# Fitting a minibinder to a beta flower protein

How can a helical binder grip a stretch of loop in which greasy side chains alternate with positive charges and exposed backbone? Nonpolar groups favor burial, while charges and backbone polar groups need new partners when they lose contact with water. This site, on a 4-fold beta flower domain-containing protein from Pseudomonadota, presents both demands.

The target sequence, possibly one domain of the protein, is: MTFSFYDKNGRAYAYSDDGVHIYTYVGKPIGYIHDESIYSISGKHIGYFNKGSLLDANGNTLLFTEKSSSGPLKPIRQLKPIKGIKQIMPIKGIRQIRPIKPITSLGWSSQTPESIFE

The starting 85-residue minibinder is: SRAARIRAAMRSLRGNRERILRRIDATFDAGYRRQVRELPPEMRRDPRAMRAMRASLEEEKRGQKEFYESDLARILRMLEAALAA

The two are predicted to dock like this:
Amino acid sequence: MTFSFYDKNGRAYAYSDDGVHIYTYVGKPIGYIHDESIYSISGKHIGYFNKGSLLDANGNTLLFTEKSSSGPLKPIRQLKPIKGIKQIMPIKGIRQIRPIKPITSLGWSSQTPESIFE
Amino acid sequence: SRAARIRAAMRSLRGNRERILRRIDATFDAGYRRQVRELPPEMRRDPRAMRAMRASLEEEKRGQKEFYESDLARILRMLEAALAA
């Protein structure tokens, strides 16, 4: 299964081809989906992956996918970049304990995808 | 007032619908032109490849319009519920 993660401007930031592992369009592995959450490679809890969208800790939308059914009205999605060659997925770090799941808002997160996946 | 702000938001969302659908069309037209410019000449001369590329883009355009319509309907239902409460 293939889908893309879009930011609030409709730009495709990252994608998954297997529904688990997440890459940027230059092929850099940045995280993975586990138990309705997204984690960085190091195991940092990035946010809840709820109804097709990645939420920050306050329930605001960081990124949305083609399957999103919650949160703000989504922008027009821009065409995806051409995918670069995938780097080898590193060994994953120990996952953080999940925080309390937020209530989904109609707002966009003030965080950027670049800052949250570092 | 809150109710007046909600009603104004609903009018704006409904009023923007046709413009947004046309912008989706324009986004895909521009994307198609870019993809054609980047094709090797031998592929541009292959009618089967060109038909397949066009069909794929038309399907994605249809999907994005459907996504937008569903998203709009959801937001309007939430706003209607807020007015009724």

All structures and effects here come from computational prediction, and none has been confirmed by experiment.

At the outset, the binder's first helix lies against target Ile76, while its third helix meets the target mainly between Phe64 and Arg77. Every replacement is in the binder, and each mutant is built from and compared with the incumbent, the best design so far.

## 1. Asp71Phe

What does Asp71Phe do in the third helix? Predicted affinity decreases sharply. Binder Asp71 rests against target Leu73, hydrogen-bonds to the backbone of target Lys74 and forms a salt bridge with its side chain. Phenylalanine can make neither polar interaction, which probably explains why the mutant has no reliable bound position.

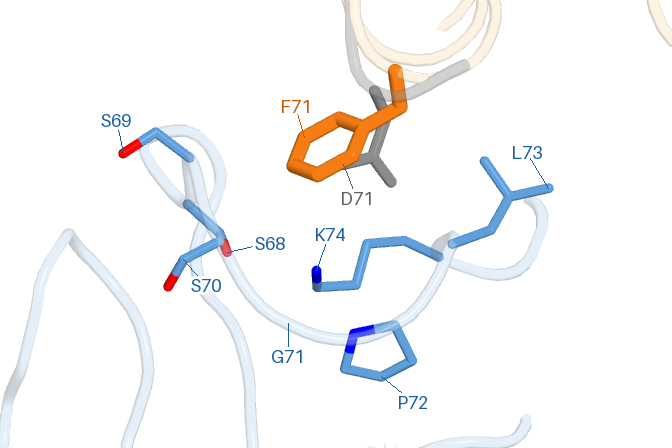
Asp71Phe near target Leu73 and Lys74, with the old side chain gray, the new one orange and target residues blue. The close-ups each come from a single predicted structure, whose polar contacts are dashed; the discussion ignores those that don't recur across predictions.

## 2. Phe67His

How does Phe67His, also in the third helix, fare? Predicted affinity is essentially unchanged, and the starting design stays. Binder Phe67 lies against target Phe64, Glu66, Ser68 and Lys74. Histidine keeps the Glu66 contact and hydrogen-bonds to the Ser68 backbone. Elsewhere, binder Gln35 and Leu57 reach target Leu79, and Gln35 bonds to the target Lys80 backbone. These gains may offset the lost packing.

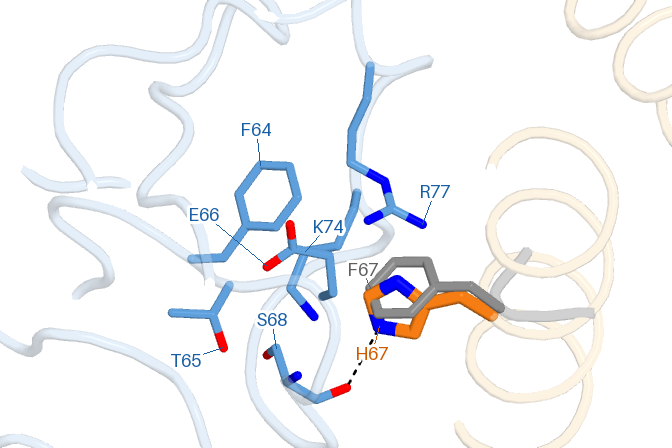
Phe67His beside target Phe64, Glu66, Ser68 and Lys74.

## 3. Ile20Thr + Gln64Glu

What follows from Ile20Thr + Gln64Glu? The mutant is predicted to bind worse. Originally, binder Ile20 in the first helix touches target Ile76, and binder Gln64 in the third lies along target Arg77 and bonds to its backbone. The binder now sits differently, with Thr20 against target Ile91 and Glu64 salt-bridged to target Lys92. The new pairings apparently do not repay the old, though neither replacement can be singled out.

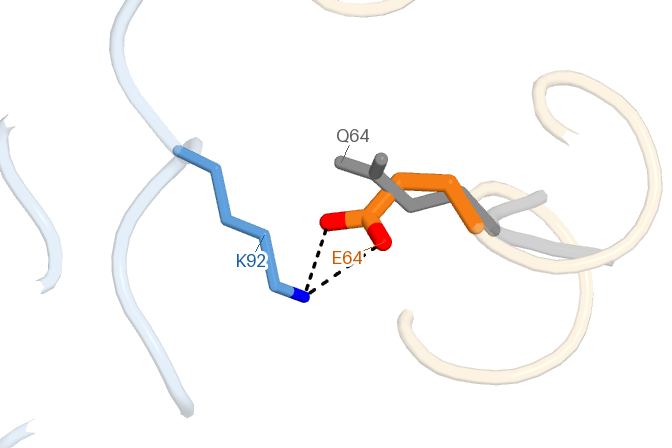
Gln64Glu near target Lys92, with the old binder laid onto the new pose.

## 4. Phe28Tyr + Arg74Ser

How does the interface respond to Phe28Tyr + Arg74Ser? The modelled interface deteriorates badly, leaving no dependable pose. Binder Phe28, in the first helix, has no steady target contact. Binder Arg74, in the third, lies against target Ser69 and Ser70 and bonds to the backbone of Ser70 and Gly71. Serine's shorter reach is a plausible cause, but the tyrosine may contribute.

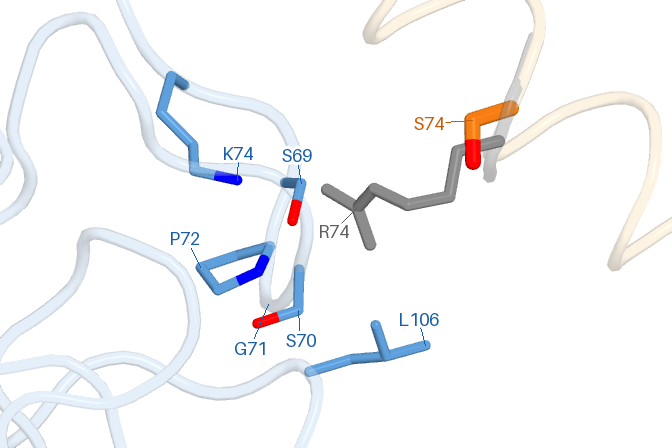
Arg74Ser beside target Ser69, Ser70 and Gly71.

## 5. Asp71Trp + Ile75Leu

What happens with Asp71Trp + Ile75Leu? Predicted binding is far worse, and the binder's placement becomes uncertain. Tryptophan, like phenylalanine, removes the carboxylate that pairs with target Lys74. Binder Ile75 touches target Leu73, and leucine offers similar chemistry in another shape. Losing the aspartate may suffice, but leucine's own effect is unknown.

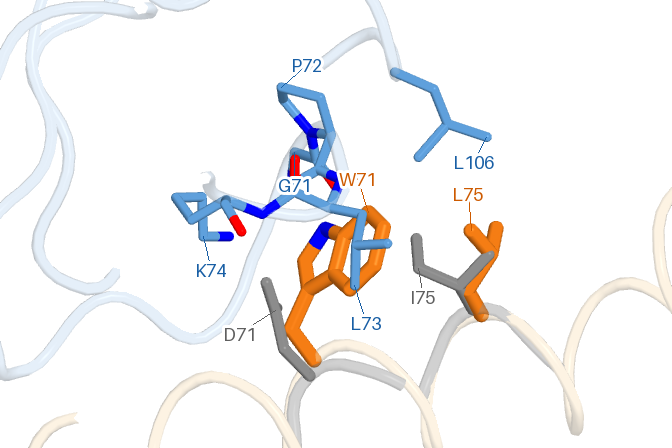
Asp71Trp + Ile75Leu near target Leu73 and Lys74, with the mutant laid onto the earlier design's pose.

## 6. Arg23Tyr + Phe67Val

How does Arg23Tyr + Phe67Val compare with the incumbent? Predicted affinity falls steeply, with no trustworthy docking. Binder Arg23, in the first helix, lies against target Ile76, where a rigid ring might fit differently. Valine probably cannot span the patch around target Phe64 and Glu66 that binder Phe67 covers. Either change could be responsible.

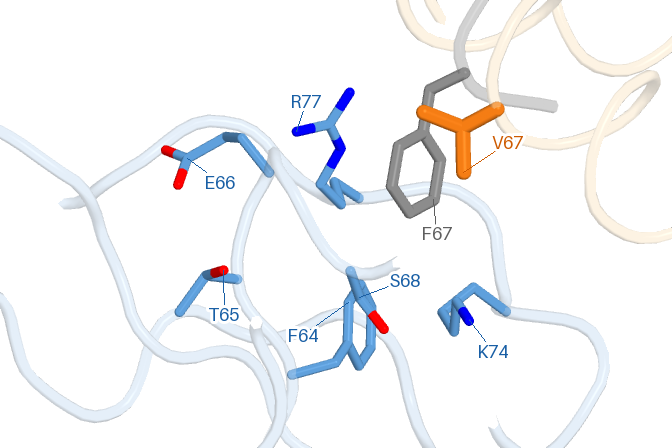
Phe67Val beside target Phe64, Glu66, Ser68 and Lys74.

## 7. Phe67Gln + Asp71Asn

What is the effect of Phe67Gln + Asp71Asn? The mutant is predicted to bind much worse and finds no settled position. Both original side chains engage target Lys74. Glutamine gives up the ring, while asparagine keeps aspartate's shape but cannot form a salt bridge. Their separate costs are unresolved.

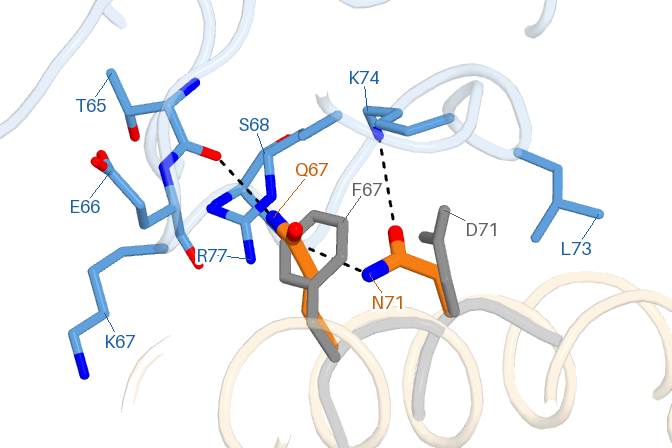
Phe67Gln + Asp71Asn near target Glu66, Ser68, Leu73 and Lys74.

## 8. Arg74Lys + Ile75Phe

Where does Arg74Lys + Ile75Phe lead? The modelled interface deteriorates severely, and no pose is convincing. Lysine keeps the charge but lacks the branched guanidinium group that suits bonding to the target backbone at Ser70 and Gly71. Phenylalanine adds bulk where isoleucine meets target Leu73. Retaining the charge does not protect this pair, whichever change does the damage.

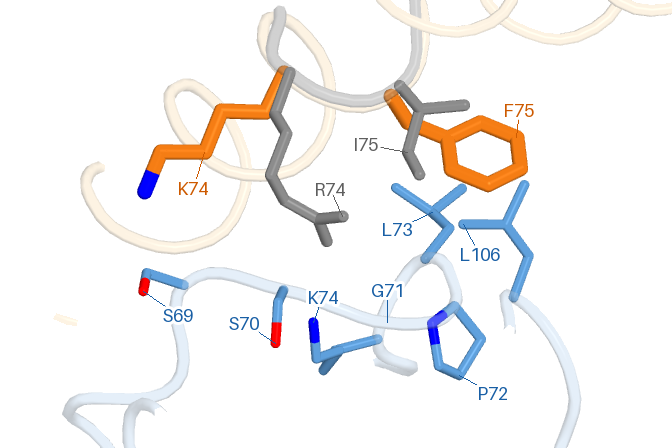
Arg74Lys + Ile75Phe beside target Ser69, Ser70, Gly71 and Leu73.

## 9. Thr27Ile + Phe28Asn

What does Thr27Ile + Phe28Asn do in the first helix? Predicted affinity increases, and this mutant becomes the incumbent. Binder Ile27 contacts target Ile76 as threonine did, but with a wholly nonpolar side chain that plausibly suits it better. Binder Asn28 only grazes target Arg77 and Leu79.

Elsewhere, binder Gln35 meets target Leu79 and bonds to the Lys80 backbone, and binder Glu60 gains a salt bridge with target Arg77. The credit belongs to the two replacements jointly.

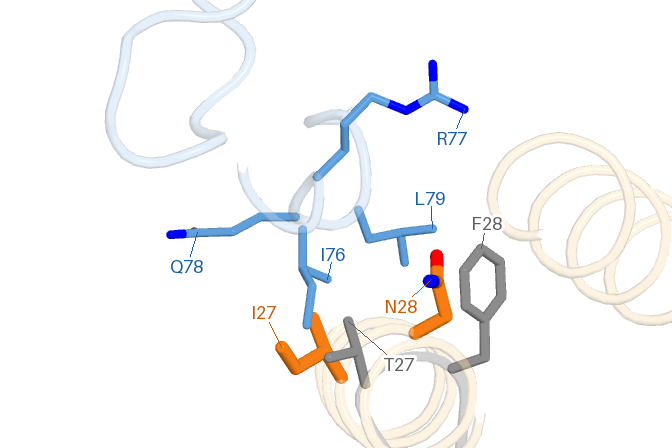
Thr27Ile + Phe28Asn near target Ile76, Arg77 and Leu79.

## 10. Ile75Glu

How does Ile75Glu fare? This mutant is predicted to bind worse. Isoleucine rests against target Leu73, whereas glutamate hardly reaches it. Binder Arg74 gains a bond to the target Ser69 backbone, but that apparently cannot compensate for trading nonpolar contact for a charge beside a leucine.

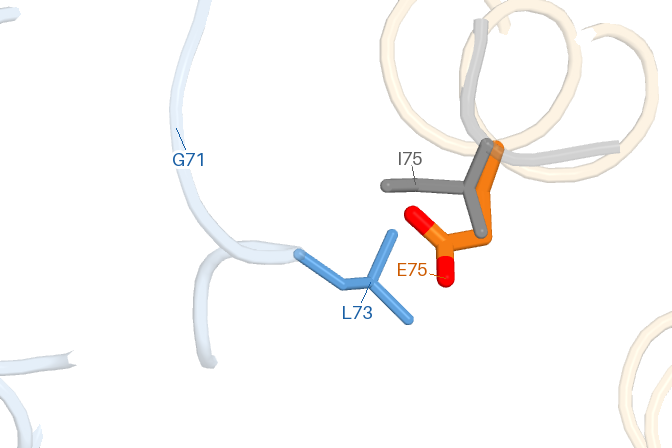
Ile75Glu beside target Gly71 and Leu73.

## 11. Arg23Met

What comes of Arg23Met? The modelled interface improves, so methionine is carried into the new incumbent. Both side chains lie against target Ile76, and the contacts alone do not explain the gain. A reasonable inference is that methionine keeps arginine's flexible reach while removing a charge from a hydrophobic cluster.

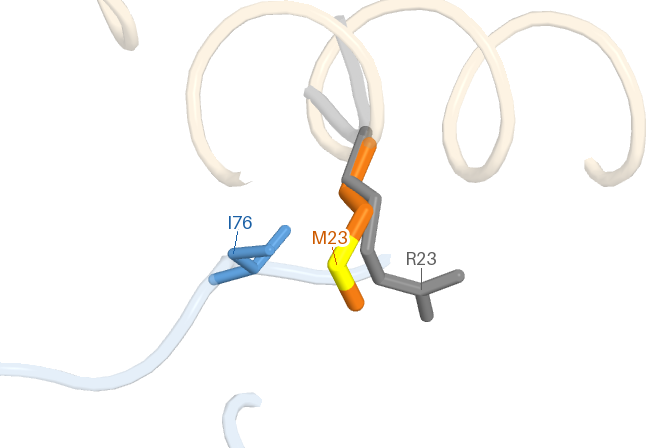
Arg23Met beside target Ile76.

## 12. Ile75Tyr

How does the design respond to Ile75Tyr? It is predicted to bind better and takes over as incumbent. Tyrosine keeps the contact with target Leu73 and adds target Pro72, a favorable partner for an aromatic ring. Binder Asp71 also settles against target Lys74, and binder Arg74 bonds to the Pro72 backbone. Broader coverage probably helps. In hindsight, this casts more suspicion on the lysine in Arg74Lys + Ile75Phe, although the ring and the background differ.

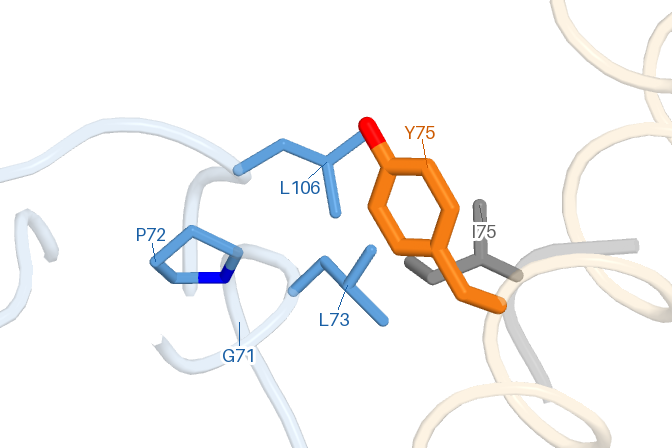
Ile75Tyr beside target Pro72 and Leu73.

## 13. Gln35Leu + Asp71Asn

What happens with Gln35Leu + Asp71Asn? Predicted affinity decreases greatly. In the first helix, Leu35 touches target Ile82, giving up glutamine's contact with target Leu79 and its bond to the Lys80 backbone. Binder Asn71 only brushes target Ser68, Leu73 and Lys74, with neither of aspartate's polar links.

Binder Tyr75 reaches target Leu106, but binder Arg74 loses its bond to target Pro72. The lost polar interactions probably outweigh the new nonpolar contacts.

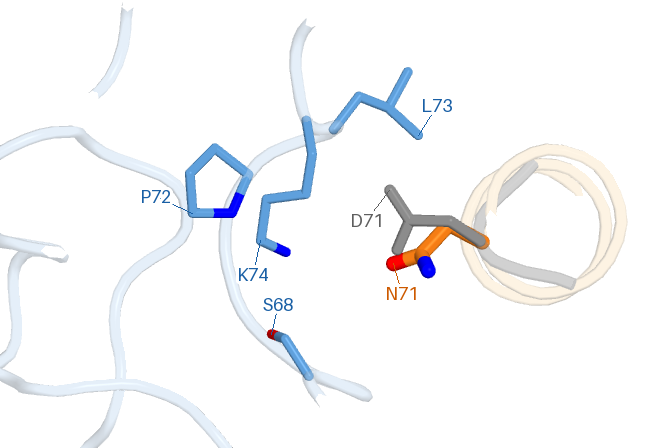
Asp71Asn near target Ser68, Leu73 and Lys74.

## 14. Leu39Asn + Leu72Phe

How does Leu39Asn + Leu72Phe compare? The modelled interface deteriorates. Binder position 39, in a loop, skims target Ile82 both before and after, and binder position 72, in the third helix, likewise skims target Leu73. These marginal contacts do not explain the decline.

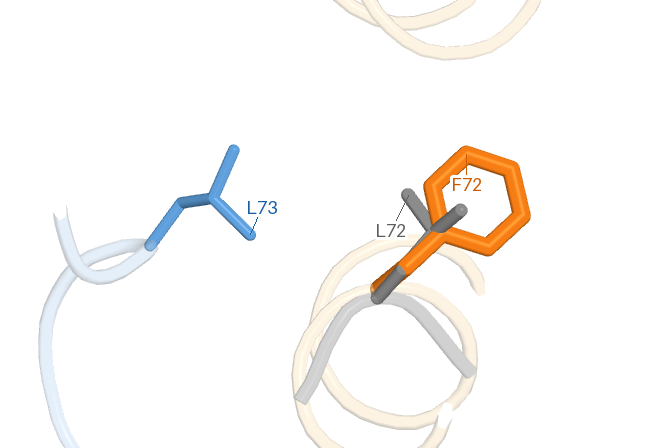
Leu72Phe beside target Leu73.

## 15. Leu57Phe + Asp71Leu

What is the result of Leu57Phe + Asp71Leu, both in the third helix? Predicted binding is much worse, with no reliable pose. Binder Leu57 makes only glancing contact with target Leu79. Leucine at 71 is close to aspartate in size but cannot satisfy target Lys74's charge or backbone. That fits the other mutants lacking Asp71, though Phe57 may add to the loss.

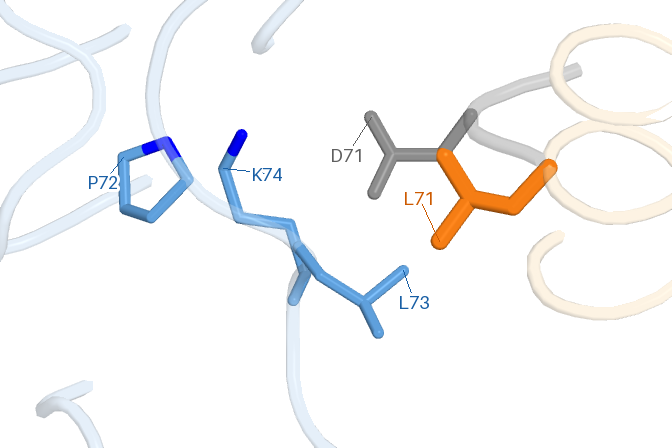
Asp71Leu near target Pro72, Leu73 and Lys74.

## 16. Gln64Gly

What does Gln64Gly do? Predicted affinity holds about level, and the incumbent stays. Glycine loses the bond to the target Arg77 backbone and nearly all contact with that residue, and binder Glu60 loses its salt bridge there. Meanwhile, Glu60 meets target Leu79 and binder Phe67 reaches Arg77, perhaps compensating. A well-placed hydrogen bond can thus be dispensable in the predictions.

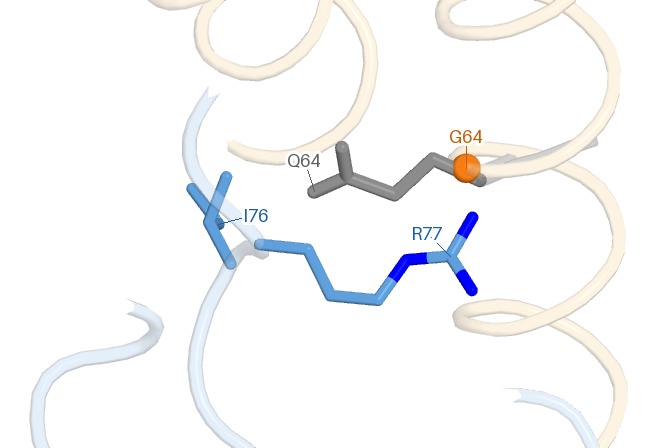
Gln64Gly beside target Ile76 and Arg77.

## What this target wants

The best design carries Arg23Met + Thr27Ile + Phe28Asn + Ile75Tyr and is predicted to bind far better than the start.

Its sequence is: SRAARIRAAMRSLRGNRERILRMIDAINDAGYRRQVRELPPEMRRDPRAMRAMRASLEEEKRGQKEFYESDLARYLRMLEAALAA

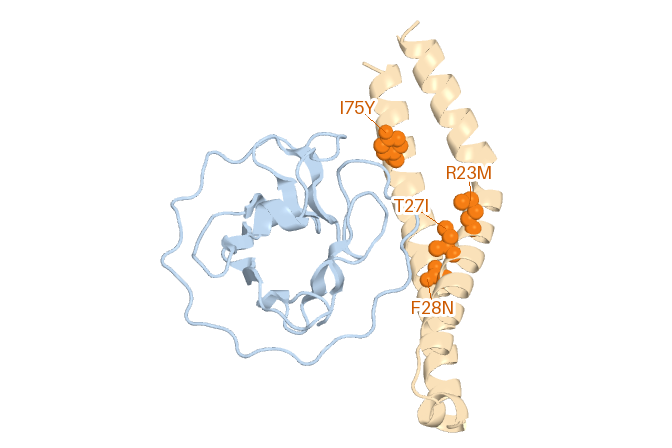
The final complex, with the target pale blue, the binder pale orange and side chains that differ from the start as orange spheres.

The predictions favor, above all, aspartate at binder position 71, meeting both the charge and the backbone of target Lys74. Every mutant lacking it fares far worse, although only the phenylalanine replacement is tested alone. They also favor keeping binder Arg74 against the target backbone around Gly71 and Pro72, despite the like charge of target Lys74 nearby, though that evidence comes only from paired replacements.

Around target Ile76, the favored surface is nonpolar, formed by binder Ile20, Met23, Ile24 and Ile27. Tyrosine at binder position 75 covers target Pro72 and Leu73, and either phenylalanine or histidine serves at binder position 67. Binder Gln35, Glu60 and Met78 extend the interface to target Leu79, Lys80, Arg77 and Leu106, though none is tested alone, while binder Gln64 can give way to glycine.

The predictions argue against glutamate beside target Leu73, and against trading the polar partners of the target's backbone and Lys74 for hydrophobic bulk.